# Designing a minibinder against a bacterial Rrf2 family regulator

The target is a bacterial Rrf2 family transcriptional regulator.

Target sequence: MNLTRAGEYAVRCVLFLSLHEPSEIVNRKKISAAMDIPSQFLSKIAQRLSRGGLIVITQGSKGGYQLLRAPEEITLLDVIECVEGDIGLNTCILRPESCARTPGCPVHEVWDKARNALRQVLRAADFATLAAREKHSDSS

Starting binder sequence: ESREDMVDDVFDYIFLNEAETFEQGKRYAREYIEKNLSHLSEKEREEIFQEVLRIAIENEFFPDANQ

Co-folded model of the target and the binder:
């Protein structure tokens, strides 16, 4: 399972914002350059993140993006699901009616366990911790 | 302000207005350019509009644009 380009760029965007002061509006050119995100794609992602309640977009020449929530309150799961939608791993998880075998299906039960395990890992990864690790890595 | 900055501002407007179709994207692009870039020549405004379209198609921002 691969993230789309939108998911990858959204994670980079939120990570970079998490490196700044909570009230700081970060210029989109700075985000684009620092995180290697095409500027127009960043504009699209920012709209999704704003609709999901993760960032605030400020218009104009002094505008940019800032986190709406503290980095410790934002998880990797929050960002990924905001942009990618629910993580299902298999059609029978997201659309149980698509498979007549879903009630009591042992393979469906494995997919459900795998999805829940994946979601737990992503939910445990907050952006305050990720940002702290990013700063540590850059110092090497 | 650079041409790249003006193109980015057009996309901000398009996405802020939640354009879902290529026609909606074009309408919002023209609206922004007419209202906010009137200091540019007609040729420059058209060049910006065409660059916006090219970028939108290349990045597949609107699924119906490839038809």
């Amino acid at each position: 399972m691969n993230l789309t380009r939108a998911g990858e760029y959204a994670v980079r965007c939120v990570l970079f914002l998490s490196l700044h002061e909570p009230s700081e509006i970060v210029n989109r050119k700075k985000i684009s350059a620092a995180m290697d995100i095409p500027s127009q794609f960043l504009s699209k992602i920012a709209q999704r993140l704003s609709r999901g309640g993760l960032i605030v977009i400020t218009q104009g020449s002094k505008g940019g993006y800032q986190l709406l929530r503290a980095p410790e309150e934002i998880t990797l799961l929050d960002v990924i699901e905001c942009v990618e939608g629910d993580i299902g791993l298999n059609t029978c998880i997201l659309r149980p009616e698509s498979c007549a075998r879903t009630p009591g299906c042992p393979v469906h039960e494995v997919w459900d366990k795998a999805r829940n395990a994946l979601r737990q890992v992503l939910r445990a990864a907050d952006f305050a911790t990720l940002a702290a690790r990013e700063k540590h890595s850059d110092s090497s | 302000e650079s041409r790249e900055d003006m193109v980015d501002d057009v996309f901000d407007y398009i996405f802020l207005n939640e354009a879902e179709t290529f026609e909606q994207g074009k309408r919002y692009a023209r609206e922004y350019i007419e209202k906010n870039l009137s200091h540019l020549s007609e040729k420059e405004r058209e060049e910006i509009f065409q660059e916006v379209l090219r970028i939108a198609i290349e990045n597949e921002f609107f699924p119906d644009a490839n038809q």

Every structure and outcome described here is a prediction, and none comes from a binding experiment.

## The binder's loops and helix 3

The first variant makes two substitutions, E18K and F61W, in the starting design, our initial reference. Both lie in binder loops: Glu18 packs against target Arg51 and forms a salt bridge with it, while Phe61 rests on target Gln40, Phe41 and Lys44. The modelled interaction gets weaker, and the variant is dropped. No reliable bound structure emerges, but lysine may repel Arg51, or tryptophan may be too bulky.

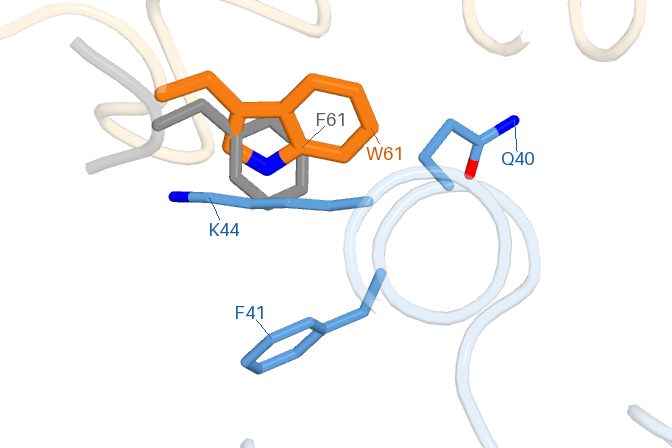
F61W, with the old side chain in gray, the new one in orange, and target Gln40, Phe41 and Lys44 in blue. Throughout, dashed lines are the polar contacts of just the one model drawn; the text goes by what most predictions agree on, which may be fewer bonds.

Next come L16A in helix 1 and N59L in helix 3. Binder Leu16 only grazes target Gln47, as Asn59 does target Arg5 and Phe41. The modelled interface improves, and this variant becomes the reference. Ala16 remains marginal, whereas Leu59 packs against Phe41. That hydrophobic contact is a plausible cause, although neither substitution is tested alone.

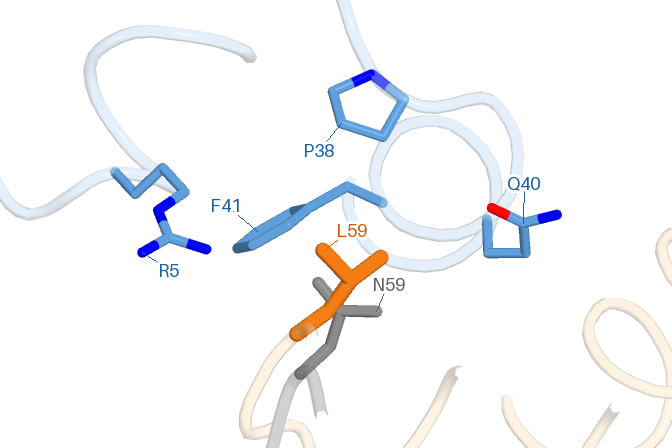
N59L beside target Arg5, Pro38, Gln40 and Phe41.

## Helix 1 and the contacts around it

D9E, D12N and F15L all fall in helix 1. Binder Asp9 has no stable partner in the reference, Asp12 forms a salt bridge with target Arg28 and hydrogen bonds with Ser43, and Phe15 lies across target Ser43, Lys44 and Gln47. The result is a large predicted loss, so the reference stays. With no trustworthy pose to inspect, both the missing charge and the missing ring are possible causes.

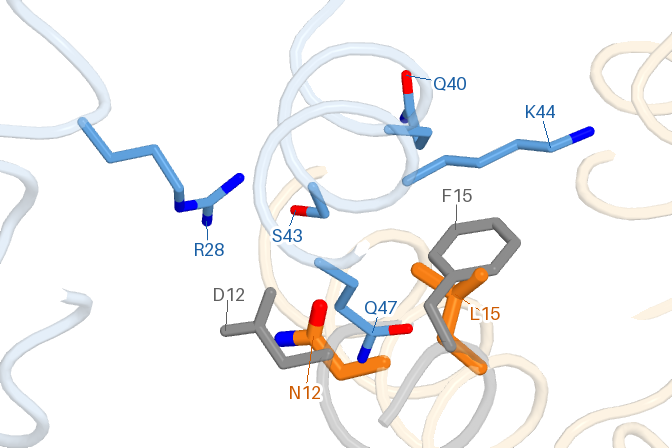
F15L and D12N with target Arg28, Gln40, Ser43, Lys44 and Gln47.

Another variant combines F11Y, D12Q and E18I. Binder Phe11, in helix 1, leans on target Gln40, while Asp12 and Glu18 pair with target Arg28 and Arg51. It is predicted to bind more weakly and is set aside. Its placement is uncertain, and the effect of adding a hydroxyl to the ring cannot be separated from that of replacing the acids.

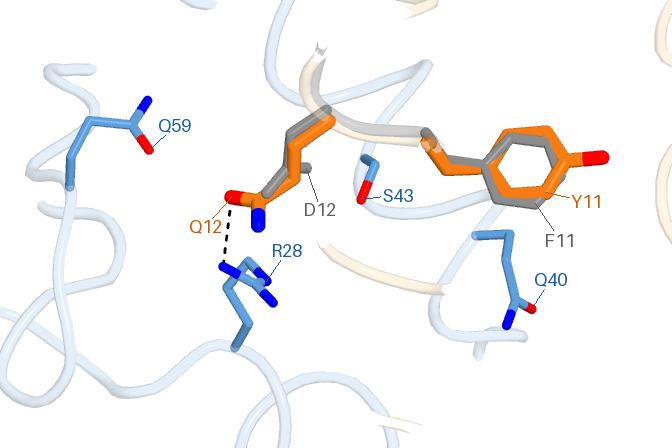
D12Q and F11Y near target Arg28, Gln40, Ser43 and Gln59.

E1I changes the binder's first residue, which has no lasting target contact, and L59I changes the leucine lying against target Phe41. The modelled interface deteriorates sharply, and neither is kept. The new contacts cannot be assigned. Isoleucine branches closer to the backbone than leucine, so it may fit this helical position poorly despite being similarly hydrophobic.

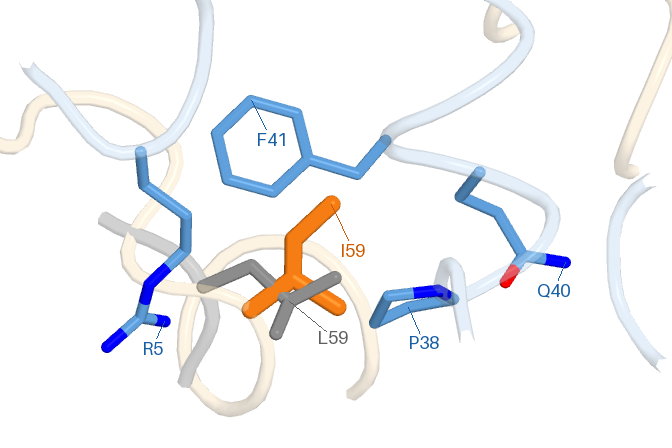
L59I with target Arg5, Pro38, Gln40 and Phe41.

F15L returns, now with V7A in the same helix. Binder Val7 just brushes target Gln40, while Phe15 covers target Ser43, Lys44 and Gln47. The pair is predicted to weaken binding greatly and is discarded. No dependable complex is obtained, but two large losses sharing F15L suggest that leucine cannot replace the ring's broad, flat surface.

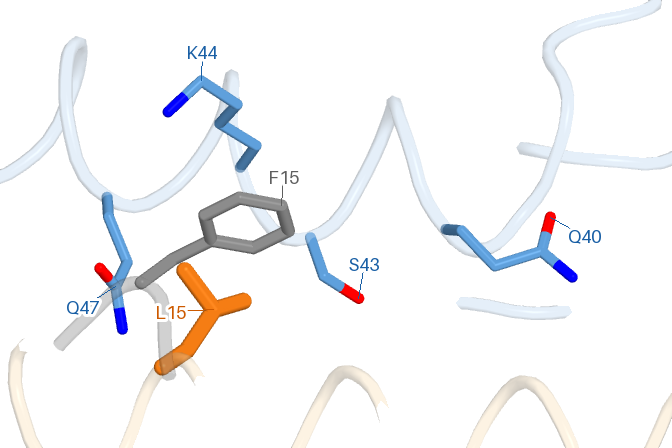
F15L against target Gln40, Ser43, Lys44 and Gln47.

F11L and D12P replace the binder's ring on target Gln40 and its acid facing target Arg28 and Ser43. The modelled interaction gets much weaker, leaving the reference unchanged. The binding geometry is unresolved. Proline lacks the backbone NH that a helix needs, so it may distort helix 1, and losing the ring could add to the cost.

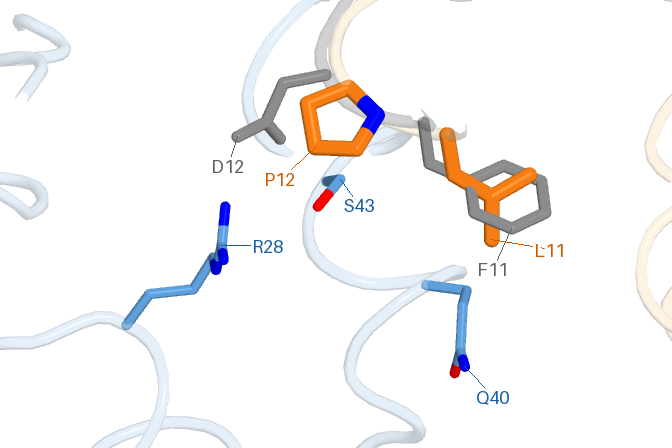
D12P and F11L near target Arg28, Gln40 and Ser43.

F15T and E18Q alter the binder's contact with target Ser43, Lys44 and Gln47 and its salt bridge to target Arg51. A large predicted loss follows, and the variant goes no further. Although it cannot be placed reliably, the result again fits a need for Phe15: threonine offers much less packing surface and is less suited to a helix.

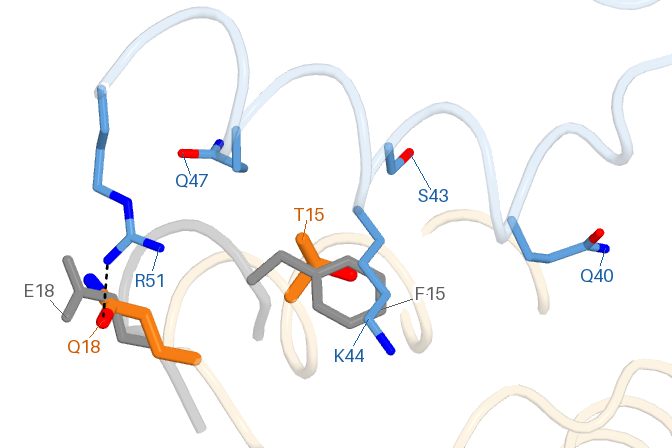
F15T and E18Q with target Gln40, Ser43, Lys44, Gln47 and Arg51.

## Around target Phe41, Arg28 and Arg51

The next variant carries E23A, F49Y and F61L. Binder Glu23 in helix 2 and Phe49 in helix 3 make no consistent target contact, while Phe61 sits on target Gln40, Phe41 and Lys44. It is predicted to bind much more tightly, and all three substitutions enter the reference. Leu61 still packs against Gln40 and Phe41 and makes a backbone hydrogen bond with Lys44, while binder Leu59 loses its packing on Phe41. A smaller hydrophobic side chain may let the loop settle better, though the other substitutions could contribute through the binder's fold.

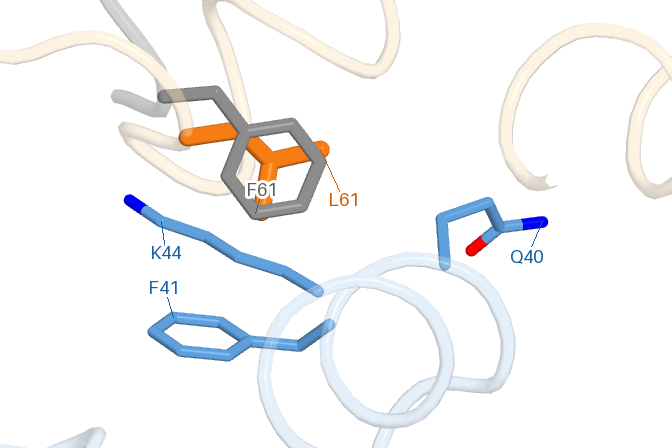
F61L beside target Gln40, Phe41 and Lys44.

D12E, E18P and L59Q come next. Binder Asp12 engages target Arg28 and Ser43, Glu18 pairs with target Arg51, and Leu59 now rests on target Pro38 with a backbone hydrogen bond to target Arg5. The modelled interface deteriorates greatly, so none is adopted. Glu12 only skims target Gln47 and Gln59, and Pro18 touches Arg51 without a salt bridge. The binder's new Gln59 stays on Pro38 and hydrogen bonds to the backbone of target Phe41. Binder Asp8 picks up Arg28 but loses its hydrogen bond to target Ser39. The new polar contacts apparently fail to make up for what is lost.

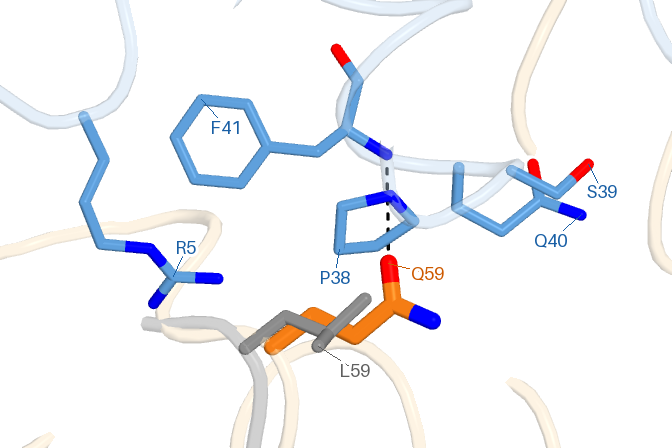
L59Q among target Arg5, Pro38, Ser39, Gln40 and Phe41.

D5G, F11H and E18Y replace binder Asp5, which forms a salt bridge from helix 1 to target Lys29, along with the residues contacting target Gln40 and Arg51. Predicted binding falls steeply, and the reference stands. No convincing pose is found. Glycine may loosen the helix, and the more polar histidine may pack less well than phenylalanine.

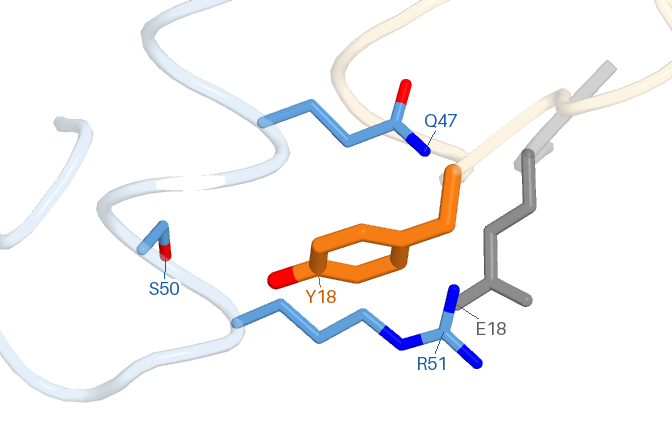
E18Y near target Gln47, Ser50 and Arg51.

D12Q is now paired with E18G. In the reference, binder Asp12 bonds with target Arg28 and Ser43, and Glu18 with target Arg51. The modelled interaction gets stronger, and both substitutions are carried forward. Gln12 packs against Arg28, Gly18 hardly reaches Arg51, and binder Asp8 gains a salt bridge to Arg28 while keeping its bond to target Ser39. Asp8 thus seems to take over the charge pairing, and glycine may relax the loop. D12Q also appears in an earlier predicted loss, so its accompanying substitutions or the changed reference probably matter.

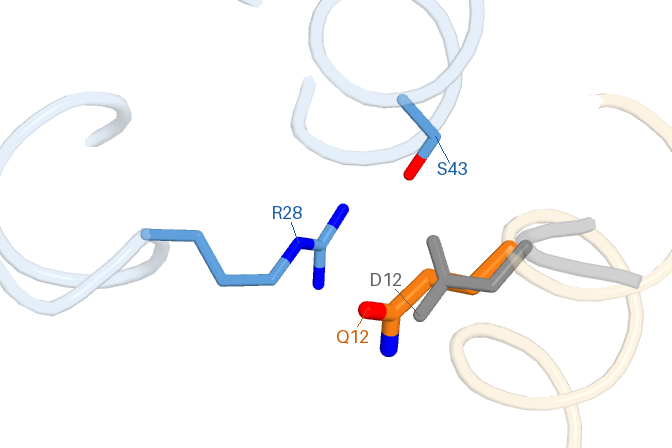
D12Q beside target Arg28 and Ser43.

## The binder's polar contacts and its packing around target Gln40

D8Q and E20K change binder Asp8, the partner of target Arg28 and Ser39, and loop residue Glu20, which forms a salt bridge with target Arg48. The variant is predicted to bind far more weakly and is not retained. Its contacts are uncertain, but neutralizing one acid and reversing the other's charge would be expected to suit these arginines poorly.

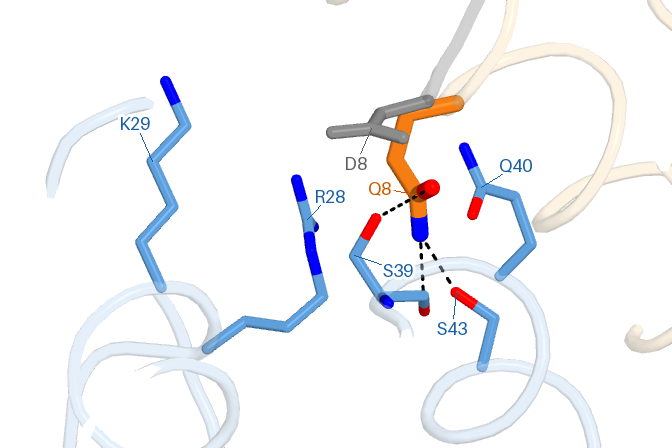
D8Q with target Arg28, Lys29, Ser39, Gln40 and Ser43.

A16S and L61S put serines in place of binder Ala16, which lightly touches target Gln47 and Arg51, and Leu61, which contacts target Gln40, Phe41 and Lys44. The predicted loss is large, and the reference holds. There is no reliable structure to read, but a small polar residue at position 61 probably gives up leucine's hydrophobic packing.

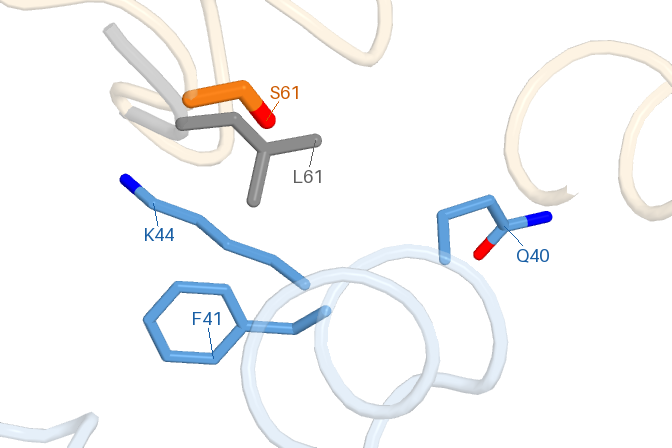
L61S near target Gln40, Phe41 and Lys44.

I55K, L59F and E60L alter helix 3 and the loop after it. Binder Ile55 lies on target Gln40, Leu59 lies on target Pro38, and Glu60 forms a salt bridge with target Arg5. The modelled interface deteriorates badly, and the set is dropped. Lys55 scarcely meets Gln40, and Leu60 only grazes target Lys44. Phe59 packs against Pro38 and Gln40, and binder Gln12 gains a hydrogen bond to target Arg28, but the lost packing and salt bridge seem to outweigh these additions.

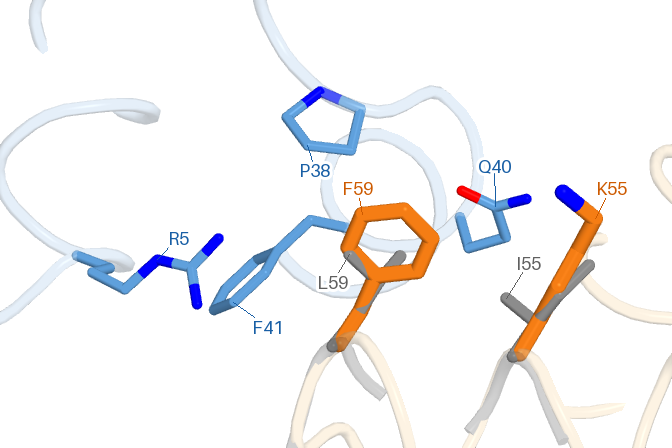
L59F and I55K with target Arg5, Pro38, Gln40 and Phe41.

F11L and L61V change binder residues that both rest on target Gln40, with Leu61 also contacting target Phe41 and Lys44. Together they are predicted to weaken binding substantially, and neither is kept. The variant has no well-defined pose. Its smaller side chains may leave gaps around Gln40.

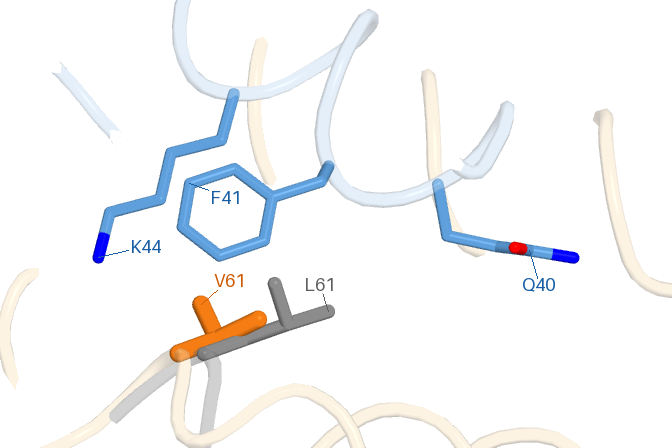
L61V, overlaid on the reference pose, with target Gln40, Phe41 and Lys44.

Q12N shortens the binder side chain lying against target Arg28, and E20Q neutralizes the one paired with target Arg48. The modelled interaction gets far weaker, so the reference remains. The new contacts are unresolved. This is the second large loss involving Glu20, which hints that its charge matters, although asparagine's shorter reach could also be responsible.

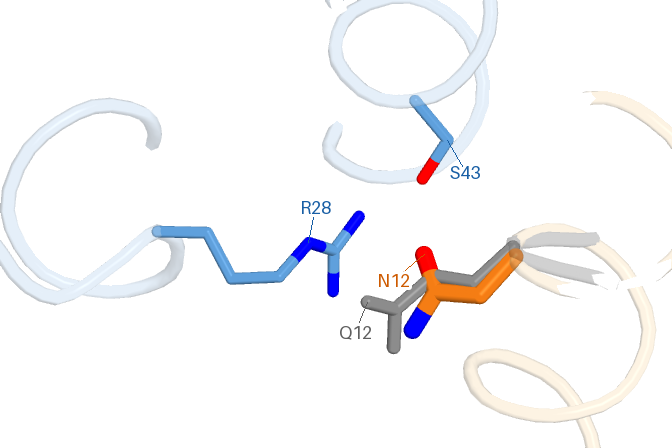
Q12N, overlaid on the reference pose, with target Arg28 and Ser43.

D8Y, F15T and L59V change the binder's contacts with target Arg28 and Ser39, with Ser43, Lys44 and Gln47, and with Pro38, respectively. The outcome is a large predicted loss, and the variant is set aside. No credible bound arrangement emerges. Losing the acid, losing the ring or shortening the leucine could each contribute.

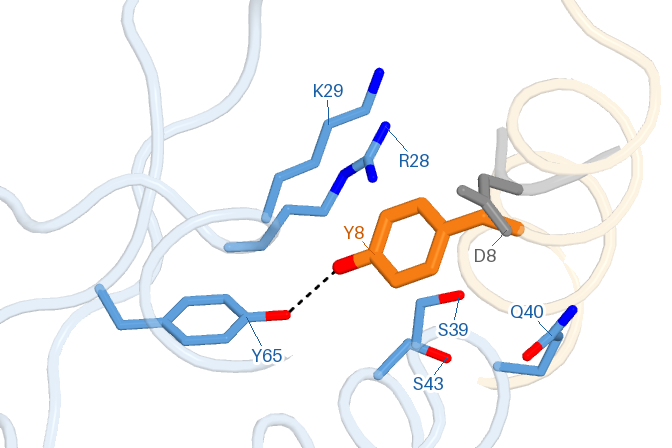
D8Y among target Arg28, Lys29, Ser39, Gln40, Ser43 and Tyr65.

## The whole interface

The best design carries D12Q, L16A, E18G, E23A, F49Y, N59L and F61L. It is predicted to bind much more tightly than the starting design, and its interface is modelled with confidence.

Final binder sequence: ESREDMVDDVFQYIFANGAETFAQGKRYAREYIEKNLSHLSEKEREEIYQEVLRIAIELELFPDANQ

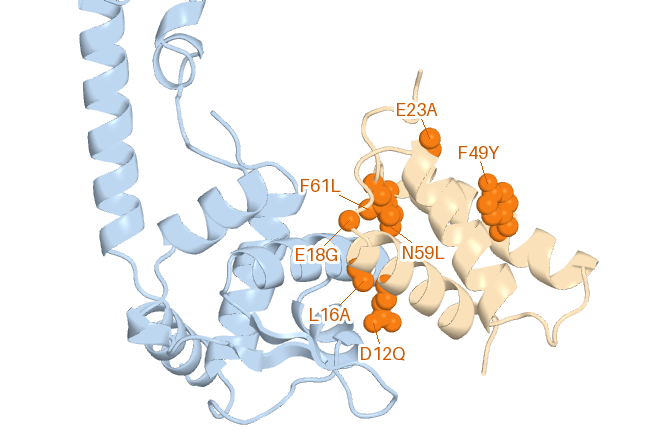
The final complex, with the target in pale blue, the binder in pale orange, and side chains that differ from the start as orange spheres.

The predictions favor hydrophobic packing along the target stretch from Pro38 to Gln47. Binder Phe11 and Ile55 rest on Gln40, Phe15 spans Ser43, Lys44 and Gln47, Leu59 covers Pro38, and Leu61 meets Gln40 and Phe41 while making a backbone hydrogen bond with Lys44. Shape appears to matter, with phenylalanine preferred at positions 11 and 15 and leucine at 59 and 61.

Around this patch, the predictions favor binder acids facing target arginines: Asp8 with Arg28, Glu20 with Arg48, and Glu60 with Arg5. Not every salt bridge is needed, since the best design has glutamine at position 12 and glycine at 18, with Asp8 pairing with Arg28.

The modelled results argue against shrinking the helix 1 rings, placing polar residues at 55, 59 or 61, removing the acids at 8, 20 or 60, and putting proline or glycine into helix 1. Every variant combines substitutions, so each preference is an inference, best supported where the pattern repeats, as it does for binder Phe15.